Minibinder variants against the RNA-binding protein KhpA

The target was the bacterial RNA-binding protein KhpA: MEQDQNLLEAILRAIVTYPEQVEVSRHVDEMGVLLSVKLGEGDAGIVIGKDGRAIKAIRAVMNLVGRRNKARISVRLDVPDLPRSVRPELIGL

The starting design was a minibinder of 63 residues: PPPPLTPEQRAARRRLYREIARRTRPLILRVLRSAGGPGTPLTPEEYQLADDVAEVVRERGEQ

In silico complex, binder last:
């Protein structure tokens, strides 16, 4: 089990409405680690938070984990039903 | 739609998320210490970011 993936899962499951629907996929290449996140209905808004505050805090912690491991960690929200007002950078596009 | 929470249920929910937040902060710090080399202290920024994420967790109990 990867420490970065386990941390992200724990944080996400702590705040979402449907923790059992949180799925994190880990992909590693020469650019770094990508953690791709699937969420239950309505949970993307909770994870993003007001003005993106929640996802920015989560990414900042994950970036620090990455820096200490000399790796780049990226978090992408793989969510199909976002409001059109959500900026792409908030989901990692 | 589900009915609104009673005052007792809201208090229990606040306590639950406070406890989860209380456990989230040390989890983040432990992962950061484990990722760093031996004897590398955590920086004030690292403590602040762990606090920020724990606060996100705690705030869910107010929603």
């Amino acid at each position: 089990m990867e420490q970065d993936q386990n941390l992200l899962e724990a944080i996400l499951r702590a705040i979402v409405t449907y923790p059992e629907q949180v799925e994190v996929s880990r992909h590693v290449d020469e650019m770094g680690v990508l953690l791709s996140v699937k969420l239950g209905e309505g949970d993307a808004g909770i994870v993003i938070g007001k003005d993106g505050r929640a996802i920015k805090a989560i990414r900042a912690v994950m970036n620090l984990v990455g820096r200490r491991n000399k790796a780049r960690i990226s978090v992408r929200l793989d969510v199909p039903d976002l409001p059109r007002s959500v900026r792409p950078e908030l989901i990692g596009l | 739609p589900p009915p609104p929470l009673t005052p007792e249920q809201r208090a229990a929910r606040r306590r639950l998320y406070r406890e989860i937040a209380r456990r989230t902060r040390p989890l983040i710090l432990r992962v950061l210490r484990s990722a760093g080399g031996p004897g590398t202290p955590l920086t004030p920024e690292e403590y602040q970011l762990a606090d920020d994420v724990a606060e996100v967790v705690r705030e869910r109990g107010e929603q």

The site on KhpA was mostly helical. Leu7, Ile11, Ala14 and Ile15 formed one side of a nonpolar surface, and Ala57, Val61, Leu64 and Val65 formed the other, with Gln3 and Arg68 at one end. The binder met it with two helices joined by a loop.

All the structures and outcomes here came from comparing computer predictions, and none was measured. Each variant was judged against the parent sequence, meaning the best design up to that point.

1. The first variant had aspartate in place of Pro41 and glutamate in place of Arg60. Pro41, in the binder's loop, had only grazed target Arg68. Arg60, on the second helix, had lain against target Ile15 and Ile46 and made a hydrogen bond to the backbone of Ile15. The calculation strongly disfavored the pair, and the starting design remained the parent sequence. The variant could not be placed reliably on KhpA. Glutamate is shorter than arginine and cannot donate that hydrogen bond, which offered one explanation, although the loop mutation may also have contributed.

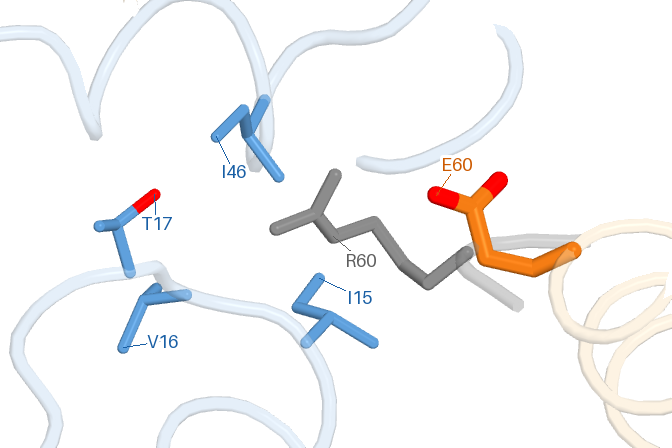
Glutamate in place of Arg60, overlaid on the parent's pose near target Ile15, Val16, Thr17 and Ile46, with the old side chain gray, the new one orange and the target's residues blue. These views use one predicted model apiece and draw its polar contacts as dashes; only those that persist from model to model count as bonds in the text.

2. Next came two loop mutations, alanine in place of Gly37 and valine in place of Leu42. Gly37 had made no consistent contact with KhpA, and Leu42 had just brushed target Arg68. Predicted affinity increased, and this variant became the parent sequence. Ala37 still had no regular partner, and Val42 made the same faint contact, so the interface did not explain the gain. Both substitutions restrict backbone freedom, and either might have steadied the loop.

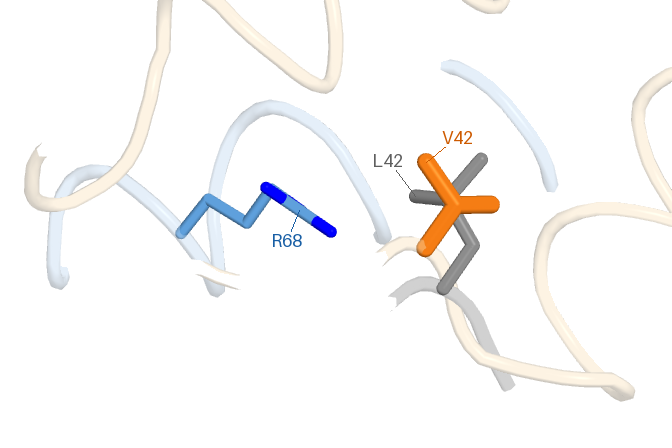
Valine in place of Leu42, shown with target Arg68.

3. A single mutation put tyrosine in place of Glu46, on the second helix. The glutamate had rested against target Leu64 and formed a salt bridge with target Arg68. By the model, this variant was far less likely to bind, and it was dropped. No dependable arrangement of the complex emerged. Since nothing else had changed, the loss belonged to this position. Tyrosine probably failed to replace the negative charge facing Arg68, and its ring may also have been hard to accommodate.

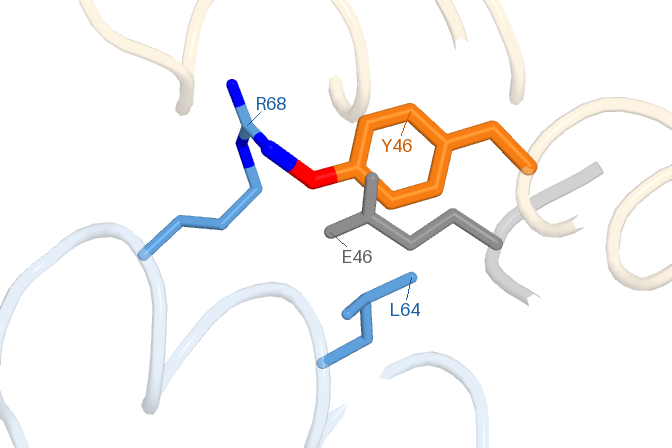
Tyrosine in place of Glu46, shown with target Leu64 and Arg68.

4. On the same helix, this variant carried leucine in place of Glu45 and valine in place of Glu59. Each glutamate had formed a salt bridge, Glu45 with target Arg67 and Glu59 with target Arg53. The combination was computed to be favorable, and both mutations entered the parent sequence. Leu45 made light contact with target Leu64, while Val59 had no lasting contact. These two salt bridges were evidently dispensable together, perhaps because exposed charges are already well satisfied by water. Which mutation supplied the gain was unclear.

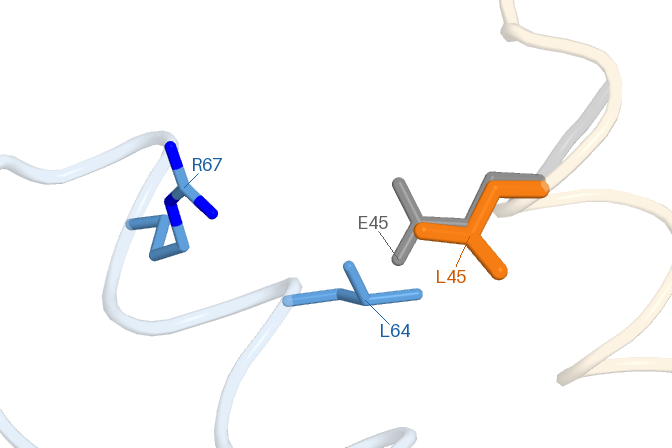
Leucine in place of Glu45, shown with target Leu64 and Arg67.

5. The first helix then received leucine in place of Tyr17, a residue that had only skimmed target Ala14. Predicted affinity decreased sharply, and the tyrosine stayed. The model found no convincing position for the mutated binder. So faint a contact could not account for so large a loss. The aromatic ring may instead have helped hold the binder's own helices in register.

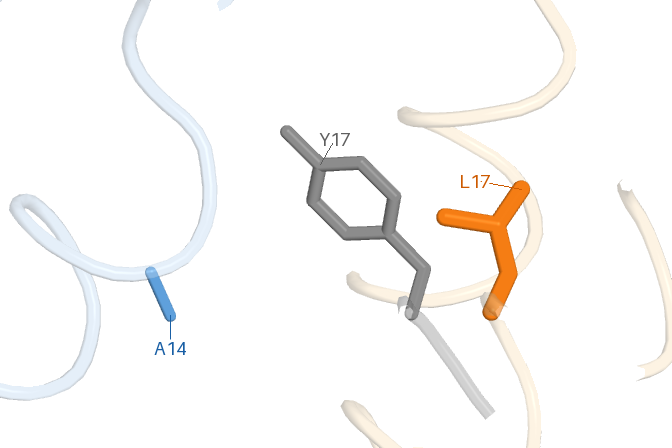
Leucine in place of Tyr17, shown with target Ala14.

6. Back in the loop, a variant combined valine in place of Ala35 with isoleucine in place of Thr40. Both original residues had leaned against target Arg68. It was predicted to bind much worse and was set aside. Val35 touched target Gln3 as well as Arg68, and Ile40 made a backbone hydrogen bond to Arg68, so the contacts gave no obvious reason. Added bulk at either position may have strained the fit of the loop around that arginine.

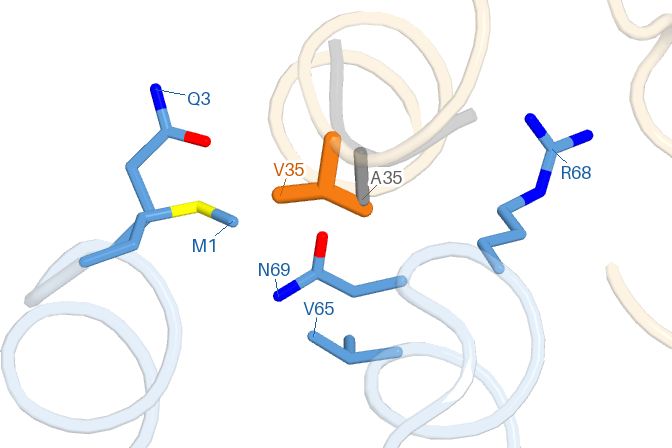
Valine in place of Ala35, shown with target Met1, Gln3, Val65, Arg68 and Asn69.

7. Here leucine in place of Val42 restored the original loop residue, alongside alanine in place of Glu55 on the second helix. Val42 had been in marginal contact with target Arg68, and Glu55 had lacked a regular partner on KhpA. The calculation disfavored the variant, leaving the parent sequence unchanged. The new residues engaged the target no more than the old ones had. Elsewhere, binder Ala35 lost its contact with Arg68, while binder Glu46 settled against that arginine. A shift in the loop might have been responsible, but neither mutation could be singled out.

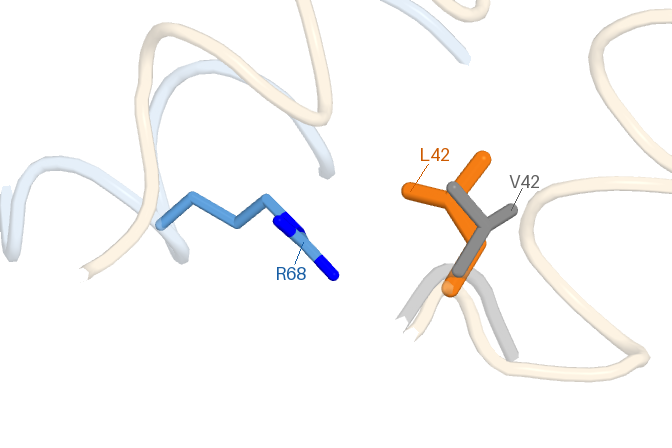
Leucine in place of Val42, shown with target Arg68.

8. The next variant had lysine in place of Arg33 on the first helix and alanine in place of Val57 on the second. Arg33 had scarcely reached target Arg68, whereas Val57 had sat against target Ala14 and Ile15. These mutations were computed to be highly unfavorable, and neither was kept. The binder's placement became uncertain. Alanine may have been too small to cover that nonpolar patch, though an effect of the lysine could not be excluded.

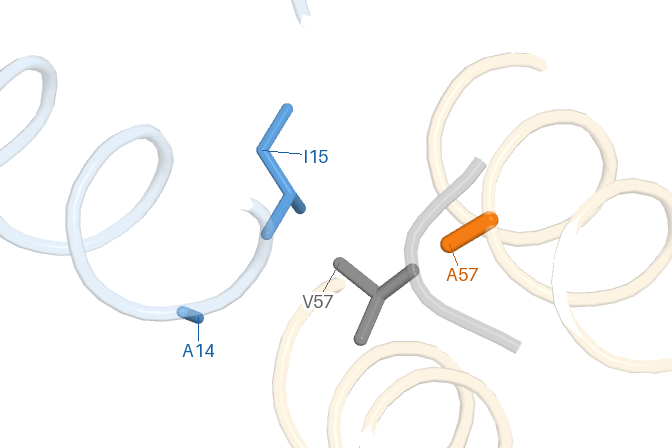
Alanine in place of Val57, shown with target Ala14 and Ile15.

9. Glutamine in place of Gly36, in the loop, was paired with asparagine in place of Leu49, on the second helix. Gly36 had brushed target Arg68, and Leu49 had covered target Ala60 and Leu64. Binding became far less likely, by the model, and the parent sequence stood. The binder adopted a different pose, with Gln36 grazing target Ala57 and Asn49 making no consistent contact. A polar amide may have suited the nonpolar surface poorly, or the loop may have needed the flexibility of glycine.

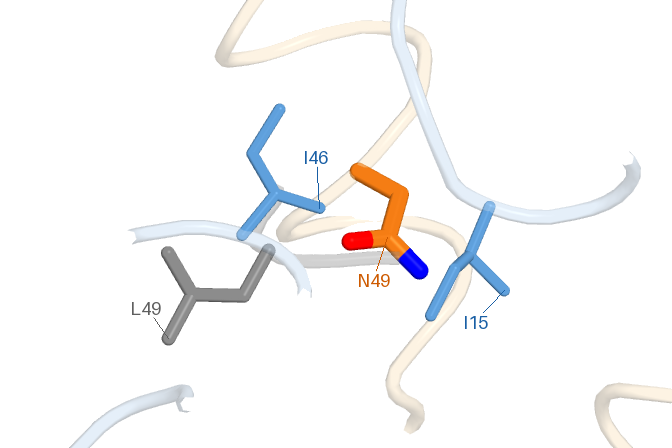
Asparagine in place of Leu49, with the parent binder overlaid on the new pose and target Ile15 and Ile46 drawn.

10. Another variant had only alanine in place of Leu49, again removing the side chain that had lain over target Ala60 and Leu64. It was predicted to bind better and became the parent sequence. Ala49 met target Val61, and binder Leu45 now rested more fully on target Leu64. A small nonpolar residue with a strong preference for helices may have let the second helix sit closer. This also suggested that losing leucine's bulk had not, in itself, been the trouble with the asparagine variant.

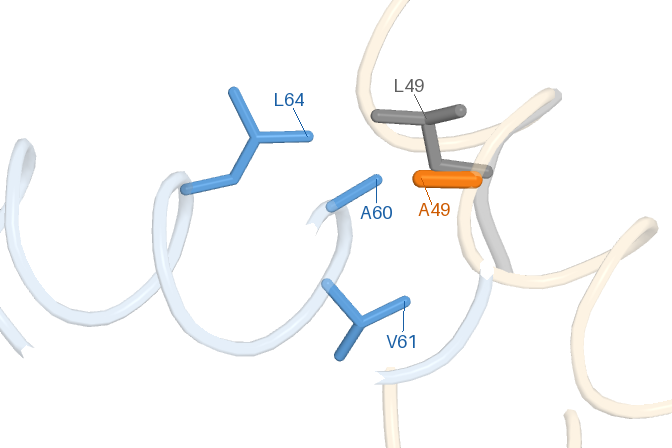
Alanine in place of Leu49, shown with target Ala60, Val61 and Leu64.

11. Near the end of the second helix came asparagine in place of Val57 and lysine in place of Arg60. Val57 had contacted target Ala14 and Ile15, while Arg60 had lain along target Ile15 and Ile46 and hydrogen-bonded to the Ile15 backbone. A large decrease in predicted affinity followed, and both mutations were discarded. The modelled complex was too uncertain for its contacts to be read. Asparagine would bring polarity to a nonpolar patch, and lysine keeps arginine's charge without its broad hydrogen-bonding group. Either could have loosened the hold around Ile15.

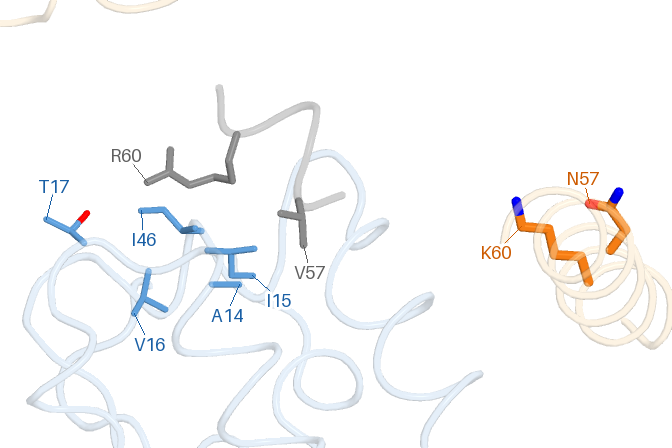
Lysine in place of Arg60 and asparagine in place of Val57, overlaid on the parent's pose near target Ala14, Ile15, Val16, Thr17 and Ile46.

12. This variant put glycine in place of Leu32 and tyrosine in place of Asp52. Leu32, on the first helix, had nestled among target Leu64, Val65 and Arg68, with a backbone hydrogen bond to Arg68. Asp52, on the second, had lightly touched target Ala57. The pair was heavily disfavored by the calculation and went no further. No trustworthy pose remained. Glycine probably removed a central nonpolar contact and weakened the helix, although the bulky tyrosine might have interfered too.

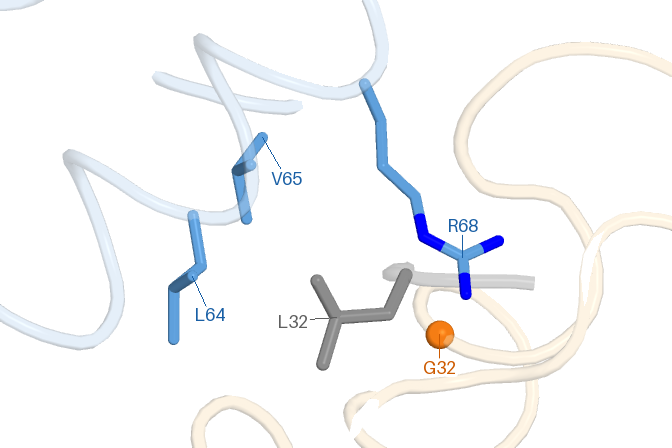
Glycine in place of Leu32, overlaid on the parent's pose near target Leu64, Val65 and Arg68.

13. Lysine in place of Arg33 appeared again, now with threonine in place of Val53. Arg33 had made only glancing contact with target Arg68, while Val53, midway along the second helix, had fitted among target Ile11, Ala57 and Val61. The variant was predicted to bind far worse and was not retained. The model could not settle on a binding arrangement. Threonine resembles valine in shape, so the cost may have come from burying a hydroxyl group. However, both variants containing Lys33 had fared badly, and the lysine remained a possible cause.

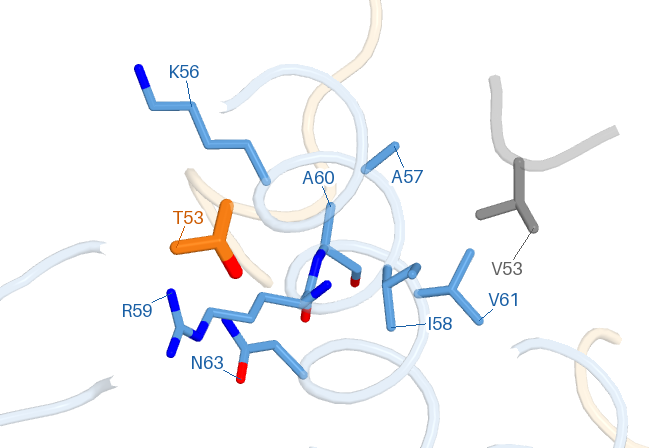
Threonine in place of Val53, overlaid on the parent's pose beside target residues including Ala57, Ile58, Ala60 and Val61.

14. Glutamate in place of Ser34, at the end of the first helix, was combined with leucine in place of Val42. Ser34 had hydrogen-bonded to target Gln3, and Val42 had skimmed target Arg68. Predicted affinity was essentially unchanged, so the parent sequence was kept. Glu34 preserved the hydrogen bond, and Leu42 the faint contact. Either polar side chain seemed able to partner Gln3. Leucine at position 42 also appeared tolerable here, unless the two mutations had offset each other.

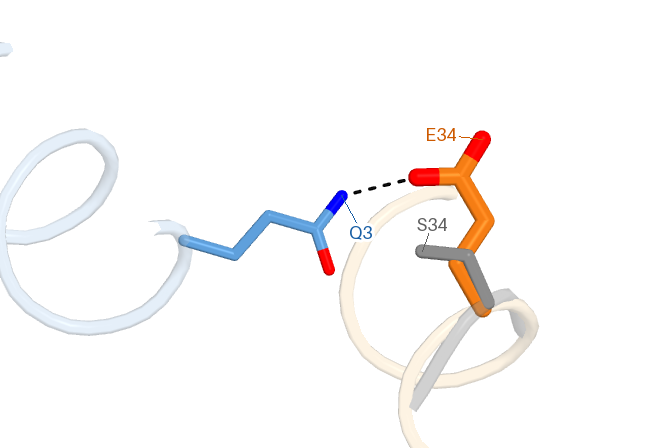
Glutamate in place of Ser34, shown with target Gln3.

15. A lone mutation put phenylalanine in place of Leu32, which had contacted target Leu64, Val65 and Arg68. The calculation rated it about level with the parent sequence, and leucine stayed. Phe32 lay against target Val61, Leu64 and Val65 and kept the backbone hydrogen bond to Arg68. Binder Gly36 and Thr40 gained backbone hydrogen bonds to target Asn69 and Arg68, respectively, and binder Ala49 reached target Ala60. The site apparently accepted either large nonpolar residue, and the added contacts brought no clear predicted benefit.

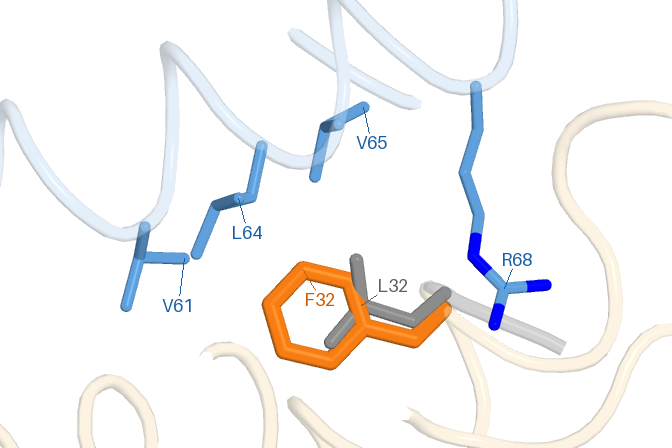
Phenylalanine in place of Leu32, shown with target Val61, Leu64, Val65 and Arg68.

16. Glutamate in place of Leu45 reversed an earlier mutation on the second helix, where the leucine had been resting on target Leu64. By the model, this variant was about as likely to bind as the parent sequence, which was retained. Glu45 also lay against Leu64 and regained its salt bridge with target Arg67. Its methylene groups may have stood in for leucine. This hinted that Val59 had contributed to the gain in variant 4, though binder position 49 had changed in between.

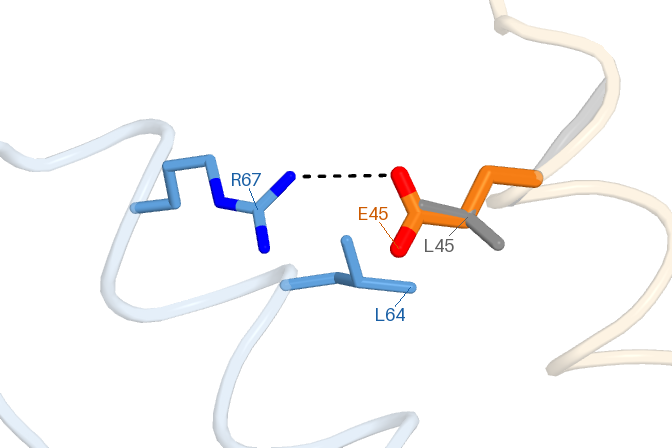
Glutamate in place of Leu45, shown with target Leu64 and Arg67.

The best design overall was variant 10: PPPPLTPEQRAARRRLYREIARRTRPLILRVLRSAGAPGTPVTPLEYQAADDVAEVVRVRGEQ

It carried alanine in place of Gly37, valine in place of Leu42, leucine in place of Glu45, alanine in place of Leu49 and valine in place of Glu59. It was predicted to bind far better than the starting design, and its interface was modelled with confidence.

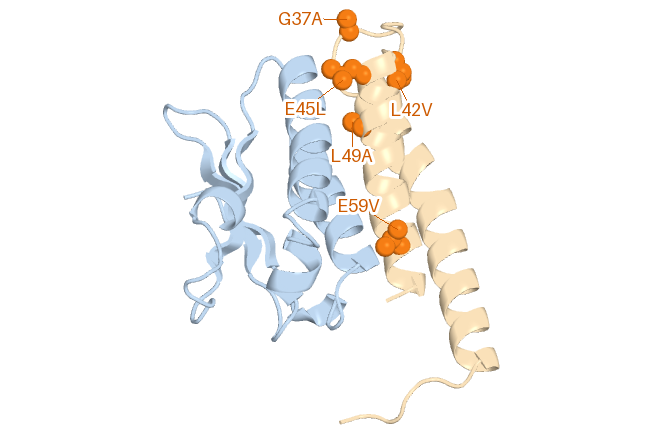
The whole final complex, with KhpA pale blue, the binder pale orange and the side chains that differ from the starting design as orange spheres.

Taken together, the predictions favored a nonpolar binder face with polar contacts at its ends. On the first helix, Leu27, Ile28 and Val31 covered target Leu7, Ile11, Val61 and Val65, and position 32 suited a large nonpolar side chain, either leucine or phenylalanine. On the second, a small alanine was preferred at 49, while Val53, Val56 and Val57 extended the nonpolar contact toward target Ile15. Binder Glu46, facing target Arg68, was the best-supported charged contact, and binder Tyr17 mattered despite its slight contact. Arginine at binder position 60 also appeared valuable, on the evidence of paired mutations, whereas positions 34 and 45 tolerated glutamate.

The calculations argued against tyrosine at binder position 46 and leucine at 17. Less certainly, because those mutations came in pairs, they also argued against polar residues at 49, 53 or 57, smaller ones at 32 or 57, and extra bulk at 35 and 40, where the binder's loop met target Arg68.